The target was UPF0235 protein RL4503 from Rhizobium johnstonii. Its site spanned several strands, the adjoining loops and part of a helix, mixing nonpolar side chains with charged ones. The binder was an antibody Fv. All structures and outcomes described here were computed, and none was tested by experiment.

Target sequence: MSSPWSLFDDHLRLAVRLTPNGGRDALDGIEADGEGEAFLKARVTAVPEKGKANKALMLLIAKSLRIPKSSVSLVSGETARKKILRIDGDPEDLVKKLEIFLG

Starting design: VH: EVQLVQSGAEVKKPGESLKISCKGSGYTPRIKIIGWVRQMPGKGLEWMGIIYMESGETRYSPSFQGQVTISADKSITTAYLQWSSLKASDTAMYYCARILLQFGVLEFDLWGQGTLVTVSS VL: DIVMTQTPLSSPVTLGQPASISCRSSQSLLNRNSLQSLSWLQQRPGQPPRLLIYDAKYRHSGVPDRFSGSGAGTDFTLKISRVEAEDVGVYYCMQSYQGRPTFGGGTKVEIK

Predicted structure:
Amino acid sequence: MSSPWSLFDDHLRLAVRLTPNGGRDALDGIEADGEGEAFLKARVTAVPEKGKANKALMLLIAKSLRIPKSSVSLVSGETARKKILRIDGDPEDLVKKLEIFLG
Amino acid sequence: EVQLVQSGAEVKKPGESLKISCKGSGYTPRIKIIGWVRQMPGKGLEWMGIIYMESGETRYSPSFQGQVTISADKSITTAYLQWSSLKASDTAMYYCARILLQFGVLEFDLWGQGTLVTVSS
Amino acid sequence: DIVMTQTPLSSPVTLGQPASISCRSSQSLLNRNSLQSLSWLQQRPGQPPRLLIYDAKYRHSGVPDRFSGSGAGTDFTLKISRVEAEDVGVYYCMQSYQGRPTFGGGTKVEIK
């Protein structure tokens, strides 16, 4: 299975499928779509209006990886469930954090 | 710090074979895909093909399928571009580039210095 | 293949003045991940190309903020807010939609 992330020299990008207005804020593991592209499943309790769900997702990611919330930003998918996030920082360090968290 | 260093300029005659190289230096584990690009004198850029360094899988532009061979030696992080029989029309600058595959987008984010190939009788 | 059309072919500019380069694709470059599959490259005289802008609008590491990209779908623009002498060269747009790159014909930026 491919990784849900891709590396640049000073950041990485992370593919996420977000379910807003869910039962709890959670990262629910990695799945692949019908094309074989991997993504991280996420749920947030926030509603999908005025960017609330997107903000909650970015905070959930930052908290889960123990990184500053300012280092997580939205690249694509502002109104879509499939989103690409940017996470600033040393990409090798970030991969280690992601691998430990997702275990 | 990561660099792509290409082999030196070549002067060849029509019908001769040639293999030029593109070697990664620095932190080479991040060099997973190499692409080759041709630039004919005074012209624009043309994508020739790519190679996935780990598997050796190649994909060619239709214009170059069957015209060149792309190969790699992953143990020394080196990609190659090869002609079995050069033509005068192969005279060009040849660049290699690292390609980052980013969610269906190819980013040619690190370029070699180029190898000038001159084919003349 | 997706045809990439650049205008102008040549853009002579006065130092310190802006330059604007247009790129039009024969079909939409928006992919299934909601990314615009368009990059901008700079080739200074006698040098290899270098990546300036990826995904239509993001500056590559080390690229000065006087370079900006915009656009979506089929129409894209590269702007240089204040042209400096080191900005002389040829600028290419490149699409990589579905993994088959094609390049625009290039726009030469030069100081007049």
């Amino acid at each position: 299975m491919s990784s849900p992330w891709s590396l640049f020299d000073d950041h990485l990008r992370l593919a996420v499928r977000l379910t807003p207005n869910g039962g709890r804020d959670a990262l629910d593991g990695i799945e692949a779509d019908g094309e074989g592209e991997a993504f991280l499943k996420a749920r947030v309790t926030a509603v999908p209006e005025k960017g609330k769900a997107n903000k909650a997702l970015m905070l959930l990611i930052a908290k889960s990886l123990r990184i500053p919330k300012s280092s997580v930003s939205l690249v694509s998918g502002e109104t879509a469930r499939k989103k690409i996030l940017r996470i600033d920082g040393d990409p090798e360090d970030l991969v280690k954090k992601l691998e430990i968290f997702l275990g | 710090e990561v660099q792509l260093v290409q082999s030196g300029a070549e002067v060849k005659k029509p019908g001769e074979s040639l293999k030029i190289s593109c070697k990664g230096s620095g932190y080479t584990p991040r060099i997973k895909i190499i692409g080759w690009v041709r630039q004919m004198p005074g012209k624009g850029l043309e994508w020739m093909g790519i190679i996935y360094m780990e598997s050796g899988e190649t994909r060619y532009s239709p214009s170059f399928q069957g015209q060149v061979t792309i190969s790699a030696d992953k143990s020394i992080t080196t990609a190659y571009l090869q002609w079995s029989s050069l033509k005068a029309s192969d005279t060009a600058m040849y660049y290699c580039a690292r390609i980052l595959l980013q969610f269906g987008v190819l980013e040619f984010d690190l370029w070699g210095q180029g190898t000038l190939v001159t084919v003349s009788s | 293949d997706i045809v990439m059309t650049q205008t102008p072919l040549s853009s002579p500019v006065t130092l310190g003045q802006p330059a604007s380069i247009s790129c039009r694709s024969s079909q939409s470059l928006l992919n299934r991940n909601s990314l615009q599959s368009l990059s901008w490259l700079q080739q200074r005289p006698g040098q290899p190309p270098r990546l300036l802008i990826y995904d239509a609008k993001y500056r590559h590491s080390g690229v000065p903020d006087r370079f900006s990209g915009s656009g979506a779908g089929t129409d894209f623009t590269l702007k240089i807010s204040r042209v400096e002498a080191e900005d002389v060269g040829v600028y290419y747009c490149m699409q990589s939609y579905q993994g088959r790159p094609t390049f625009g014909g290039g726009t030469k930026v030069e100081i007049k």

Numbering is sequential along each chain rather than by an antibody scheme, and binder residues are marked heavy or light. In the starting design, CDR-H3 lay against target S6, F8 and R13, while CDR-H1 reached target D9 and E92. CDR-L1 met the acidic stretch of target D33, E35 and E37, and CDR-L2 faced target R13 and V75. Each variant was made from, and compared with, the current lead, meaning the best design up to that point.

The first swap was light Y58->F in CDR-L2, where tyrosine rested on target V75 and hydrogen-bonded to its backbone. In short, the prediction was better binding, and the swap was carried forward. Phenylalanine kept the packing without the hydrogen bond. The hydroxyl may have earned too little from that bond to repay its removal from water.

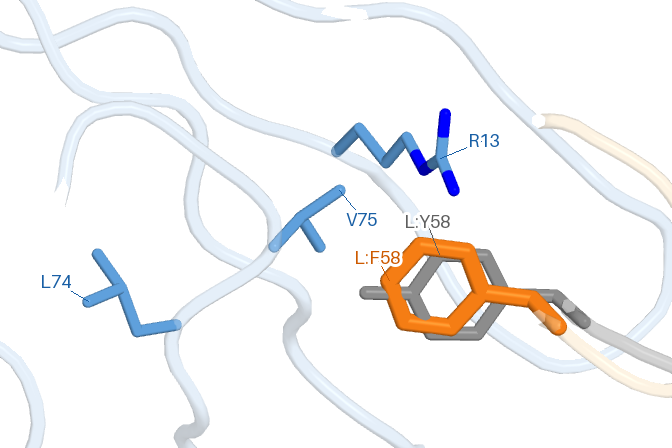
Light Y58->F beside target R13, L74 and V75, with the old side chain gray, the new one orange and the target's residues blue. Here and below, any dashes link polar atoms that lie close in one sampled model; the description keeps to bonds found in a majority of the models.

Heavy F103->H/light N33->W changed two loops together. Heavy F103, in CDR-H3, nestled among target P4, W5, S6, R13, L14, A15 and I84. Light N33, in CDR-L1, hydrogen-bonded to target E37 and K82 and, through its backbone, to target S76. Binding was expected to fall sharply. The variant could not be placed reliably on the target. A polar ring in a largely nonpolar patch, or a bulky one among polar partners, could have been responsible, but neither swap was isolated.

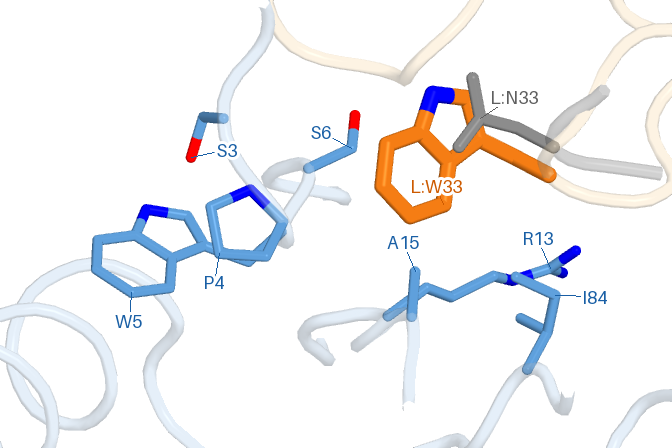
Light N33->W, with the old binder laid onto the new pose, and target S3, P4, W5, S6, R13, A15 and I84.

Heavy Q102->Y replaced a CDR-H3 glutamine that lay against target S6 and F8 and hydrogen-bonded to the backbone of target L7. On evaluation, this variant was predicted to bind about as strongly as the current lead, which stayed. Tyrosine touched target F8 and hydrogen-bonded to target R13, which also gained a salt bridge from heavy E107. Heavy F103, however, lost target W5 and S6, so gains and losses plausibly cancelled.

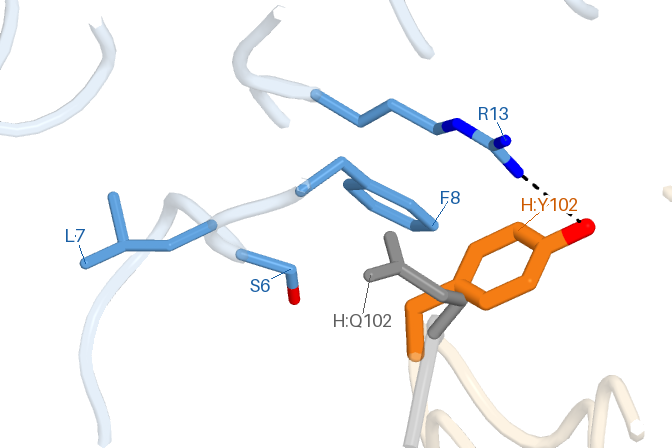
Heavy Q102->Y with target S6, L7, F8 and R13.

Heavy Q102->T put a short, branched residue in place of the same glutamine. Against the current lead, the predicted advantage probably lay with the lead. Threonine retained target F8 but lost the contact with target S6 and the bond to target L7. It made no replacement hydrogen bond in this variant, which may account for the apparent decline.

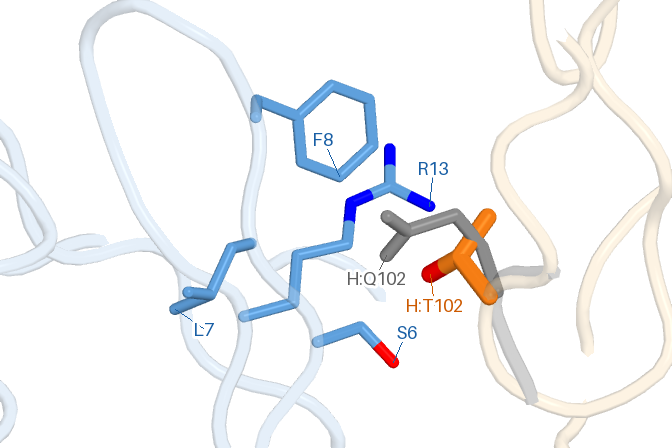
Heavy Q102->T with target S6, L7, F8 and R13.

Light D55->W exchanged the CDR-L2 aspartate that formed a salt bridge with target R13. For this variant, binding was expected to be far weaker than the current lead's. No dependable arrangement of the complex emerged. Removing the arginine's charge partner and crowding its surroundings with an indole ring were both plausible causes.

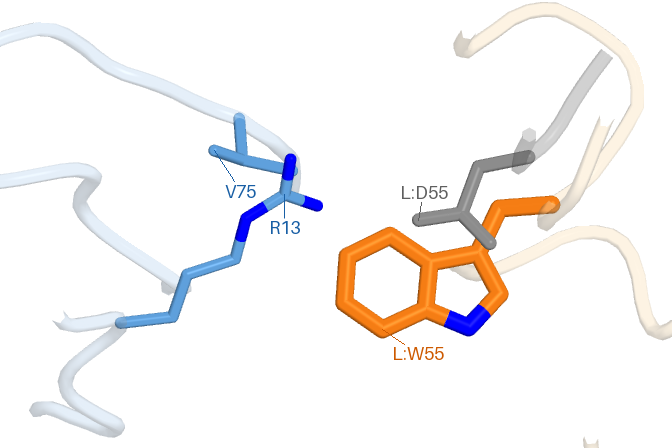
Light D55->W with target R13 and V75.

Heavy Q102->W/light N33->E altered both the glutamine beside target S6, L7 and F8 and the asparagine bonded to target E37, S76 and K82. In this variant, the modelled association was far weaker than in the current lead, and the binder's position was uncertain. Glutamate may have been repelled by target E37, or tryptophan may have been too large; the pairing left their shares unresolved.

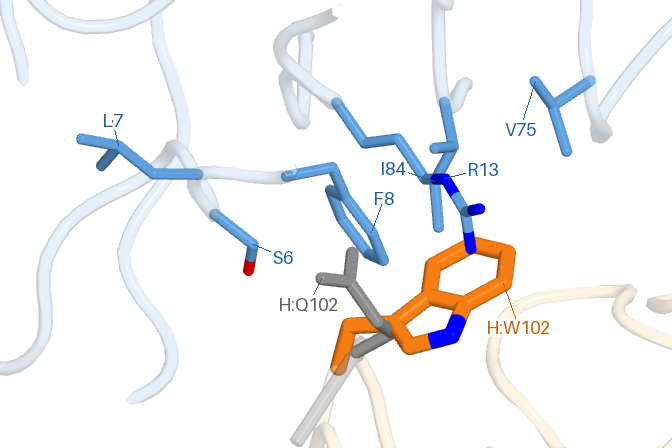
Heavy Q102->W with target S6, L7, F8, R13, V75 and I84.

Heavy Q102->S shortened the side chain that touched target S6 and F8 and reached the backbone of target L7. The predicted verdict was better binding, and the variant became the current lead. Serine hydrogen-bonded to target S6 while staying against target F8. A hydroxyl able to engage target S6, as the earlier threonine had not, probably supplied a polar contact without the cost of ordering a long, flexible chain.

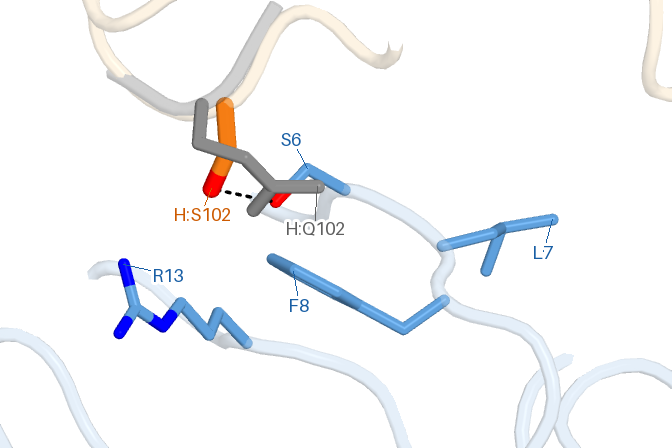
Heavy Q102->S with target S6, L7, F8 and R13.

Light R32->K exchanged one positive residue for another in CDR-L1. The arginine formed salt bridges with target D33 and E37, leaned on target E35 and sat near the like charge of target K82. Binding was expected to hold, and the swap was not retained. Lysine paired with target E35 instead. Light N33 lost its side-chain hydrogen bonds, but it and light L35 gained packing against target I84. The acidic stretch apparently accepted either cation.

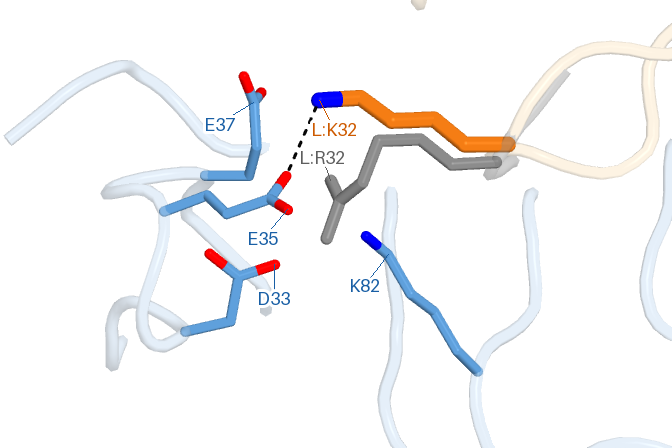
Light R32->K with target D33, E35, E37 and K82.

Light N33->Q added a methylene to the side chain that bridged target E37 and K82. When evaluated, this variant was predicted to bind more weakly than the current lead. Its backbone still bonded to target S76, but the side-chain bonds disappeared. Since the amide group was unchanged, the longer reach had probably moved it out of register with its partners.

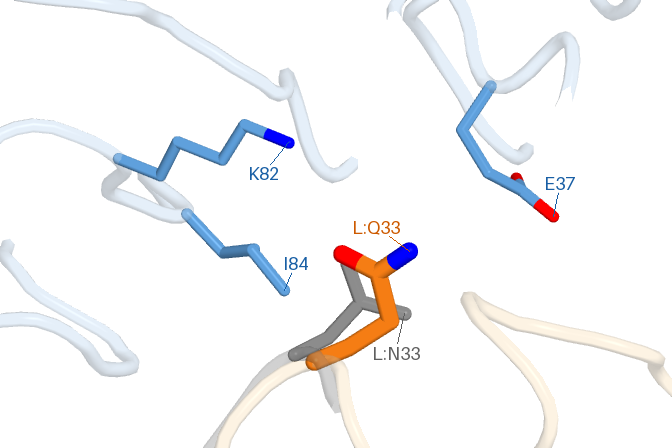
Light N33->Q with target E37, K82 and I84.

Heavy R30->A trimmed the CDR-H1 arginine that formed salt bridges with target D9 and E92. The computed comparison with the current lead was roughly a tie, and arginine stayed. Alanine made no lasting contact with the target. The bridges evidently added little net benefit, perhaps because water competed for the charges and heavy R98 also paired with target D9.

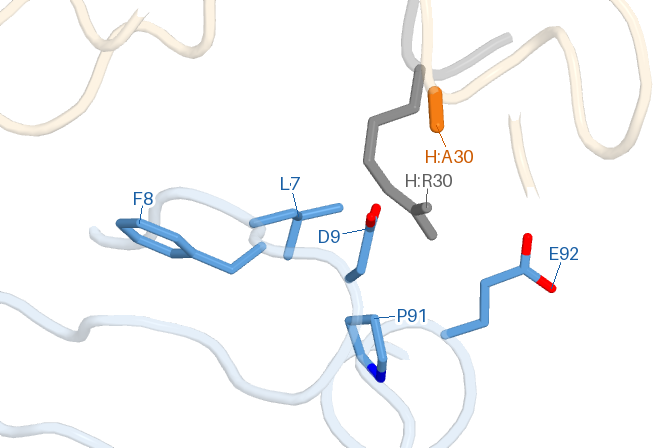
Heavy R30->A with target L7, F8, D9, P91 and E92.

Light N33->Y set an aromatic ring where asparagine bonded to target E37 and K82. Binding was expected to be slightly weaker than the current lead's. Tyrosine preserved the bonds to target E37 and S76 and lay against target E37, F39 and I84, but lost the bond to target K82. The retained bonding and added packing may have covered most of that loss.

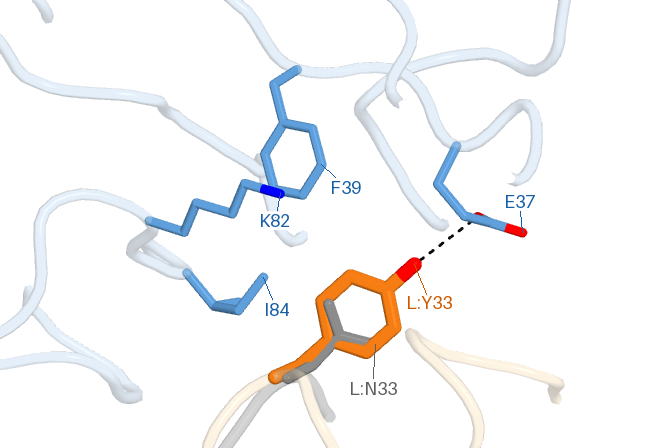
Light N33->Y with target E37, F39, K82 and I84.

Light R32->S substituted a small neutral residue for the arginine facing target D33, E35 and E37. Here the modelled hold on the target was weaker than in the current lead. Serine found no steady partner, and light N33 lost its bond to target E37. Together with the lysine result, this suggested that a long, positively charged side chain mattered more than any particular salt bridge.

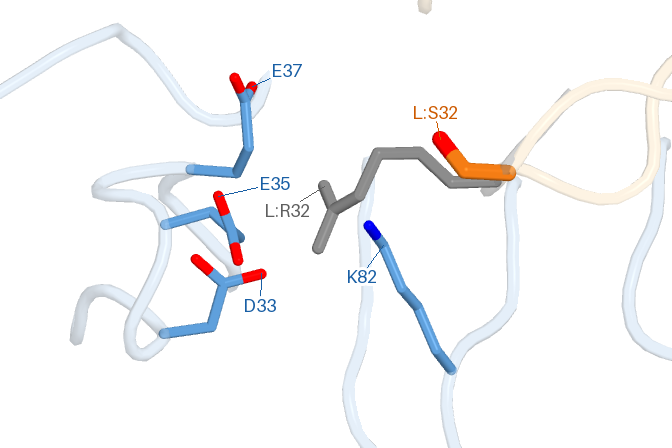
Light R32->S with target D33, E35, E37 and K82.

Light L35->E changed a CDR-L1 leucine that only grazed target R13, V75 and S76. In brief, the forecast was far worse binding. The complex had no well-defined geometry, so contacts could not explain the result. Possibly another negative charge was unwelcome on a loop facing acidic target residues, or leucine helped maintain that loop's shape.

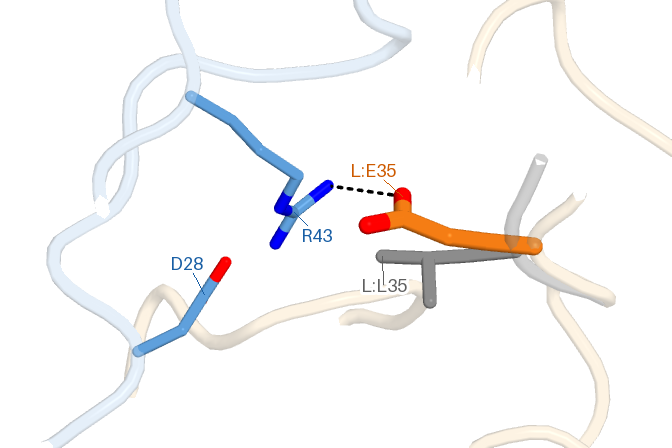
Light L35->E, with the old binder laid onto the new pose, and target D28 and R43.

Heavy L100->I replaced a CDR-H3 leucine resting on target F8 with its isomer. Binding was expected to rise slightly, and the swap joined the current lead. Isoleucine touched the same ring, as heavy R30 now did too. Branching nearer the backbone may have refined the fit or steadied the loop, though the contacts offered little explanation.

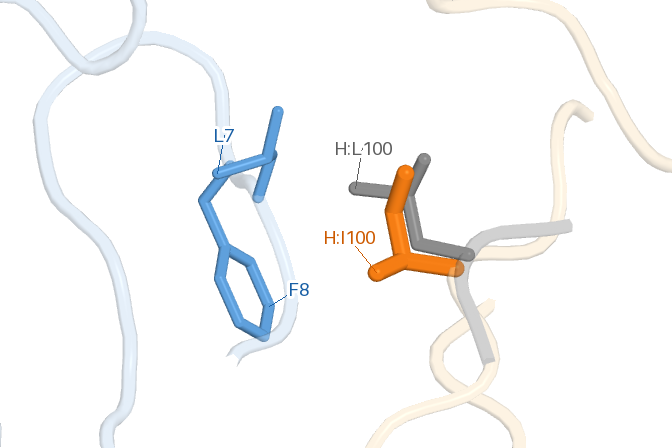
Heavy L100->I with target L7 and F8.

Heavy S102->T added a methyl group to the serine that bonded to target S6 and touched target F8. On evaluation, it was predicted to bind about as strongly as the current lead, so serine remained. Threonine kept both contacts, forming the hydrogen bond it had lacked in the earlier background. The backbone of heavy L101 also bonded to target S6, and heavy F103 gained target P4, but light D55 lost its salt bridge to target R13. These shifts may have balanced.

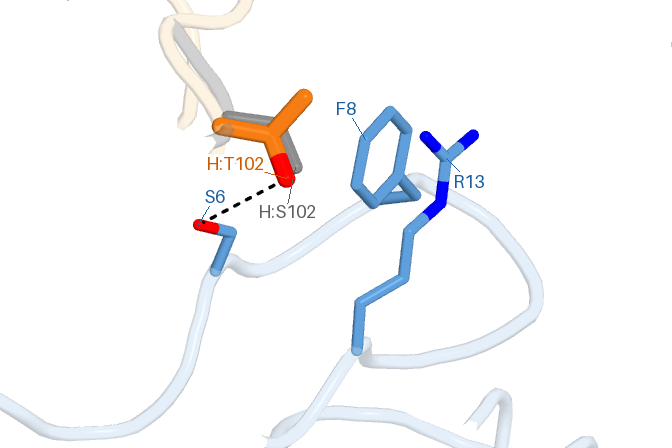
Heavy S102->T with target S6, F8 and R13.

Heavy S102->T/heavy E107->I combined that swap, beside target S6 and F8, with one at a CDR-H3 glutamate that merely brushed target F8 and R13. Against the current lead, the predicted advantage went to the variant, and both swaps were kept. Threonine now hydrogen-bonded to target S6 and R13, while it, the isoleucine and light Y54 all lay against target F8. As threonine alone had been neutral, the gain probably depended on isoleucine giving that ring a nonpolar neighbor. Whether isoleucine needed the threonine was not tested.

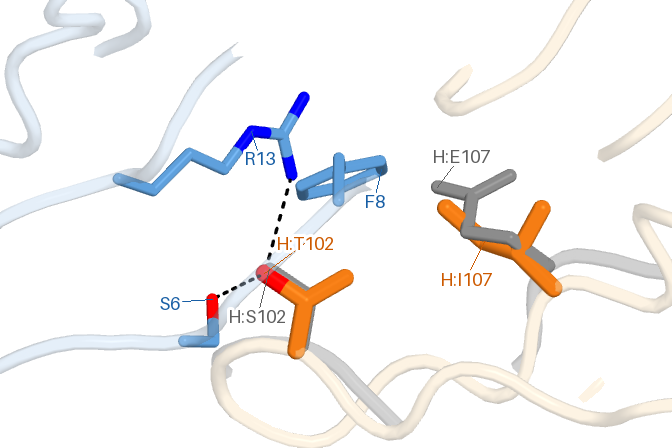
Heavy S102->T/heavy E107->I with target S6, F8 and R13.

That variant was the best overall, with predicted binding far better than the starting design's. It carried heavy L100->I/heavy Q102->T/heavy E107->I/light Y58->F.

Final design: VH: EVQLVQSGAEVKKPGESLKISCKGSGYTPRIKIIGWVRQMPGKGLEWMGIIYMESGETRYSPSFQGQVTISADKSITTAYLQWSSLKASDTAMYYCARIILTFGVLIFDLWGQGTLVTVSS VL: DIVMTQTPLSSPVTLGQPASISCRSSQSLLNRNSLQSLSWLQQRPGQPPRLLIYDAKFRHSGVPDRFSGSGAGTDFTLKISRVEAEDVGVYYCMQSYQGRPTFGGGTKVEIK

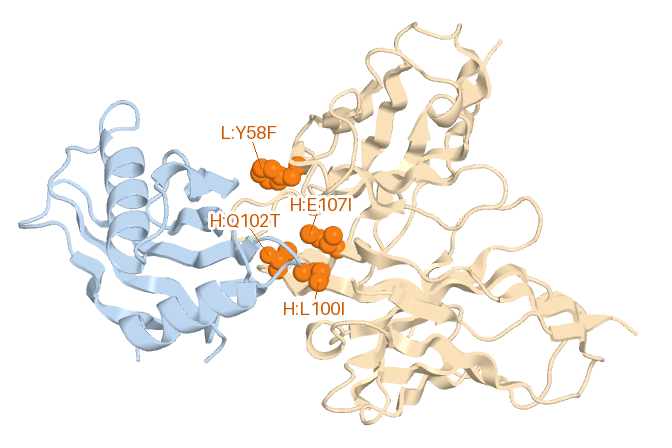
The whole final complex, with the target pale blue, the binder pale orange and the side chains that differ from the start as orange spheres.

The predictions favored a binder that surrounded target F8 with nonpolar surface, using isoleucines at heavy 100 and 107 alongside light Y54. At heavy 102 they favored a small hydroxyl-bearing residue, provided it bonded to target S6. Heavy F103 covered the patch around target A15 and I84, although it was never varied alone, and phenylalanine at light 58 suited target V75 better than tyrosine. On the polar side, the preferences were arginine or lysine at light 32 for the acidic stretch, asparagine at light 33 to span target E37 and K82, and aspartate at light 55 opposite target R13. The salt bridges of heavy R30 appeared dispensable.

The predictions argued against lengthening light N33, making light 32 small and neutral, and especially against tryptophan at light 55 or glutamate at light 35. Heavy F103->H/light N33->W and heavy Q102->W/light N33->E were also strongly disfavored as pairs. Overall, they favored modest adjustments of fit around target S6, F8 and V75, with the light chain's charge pairings left in place.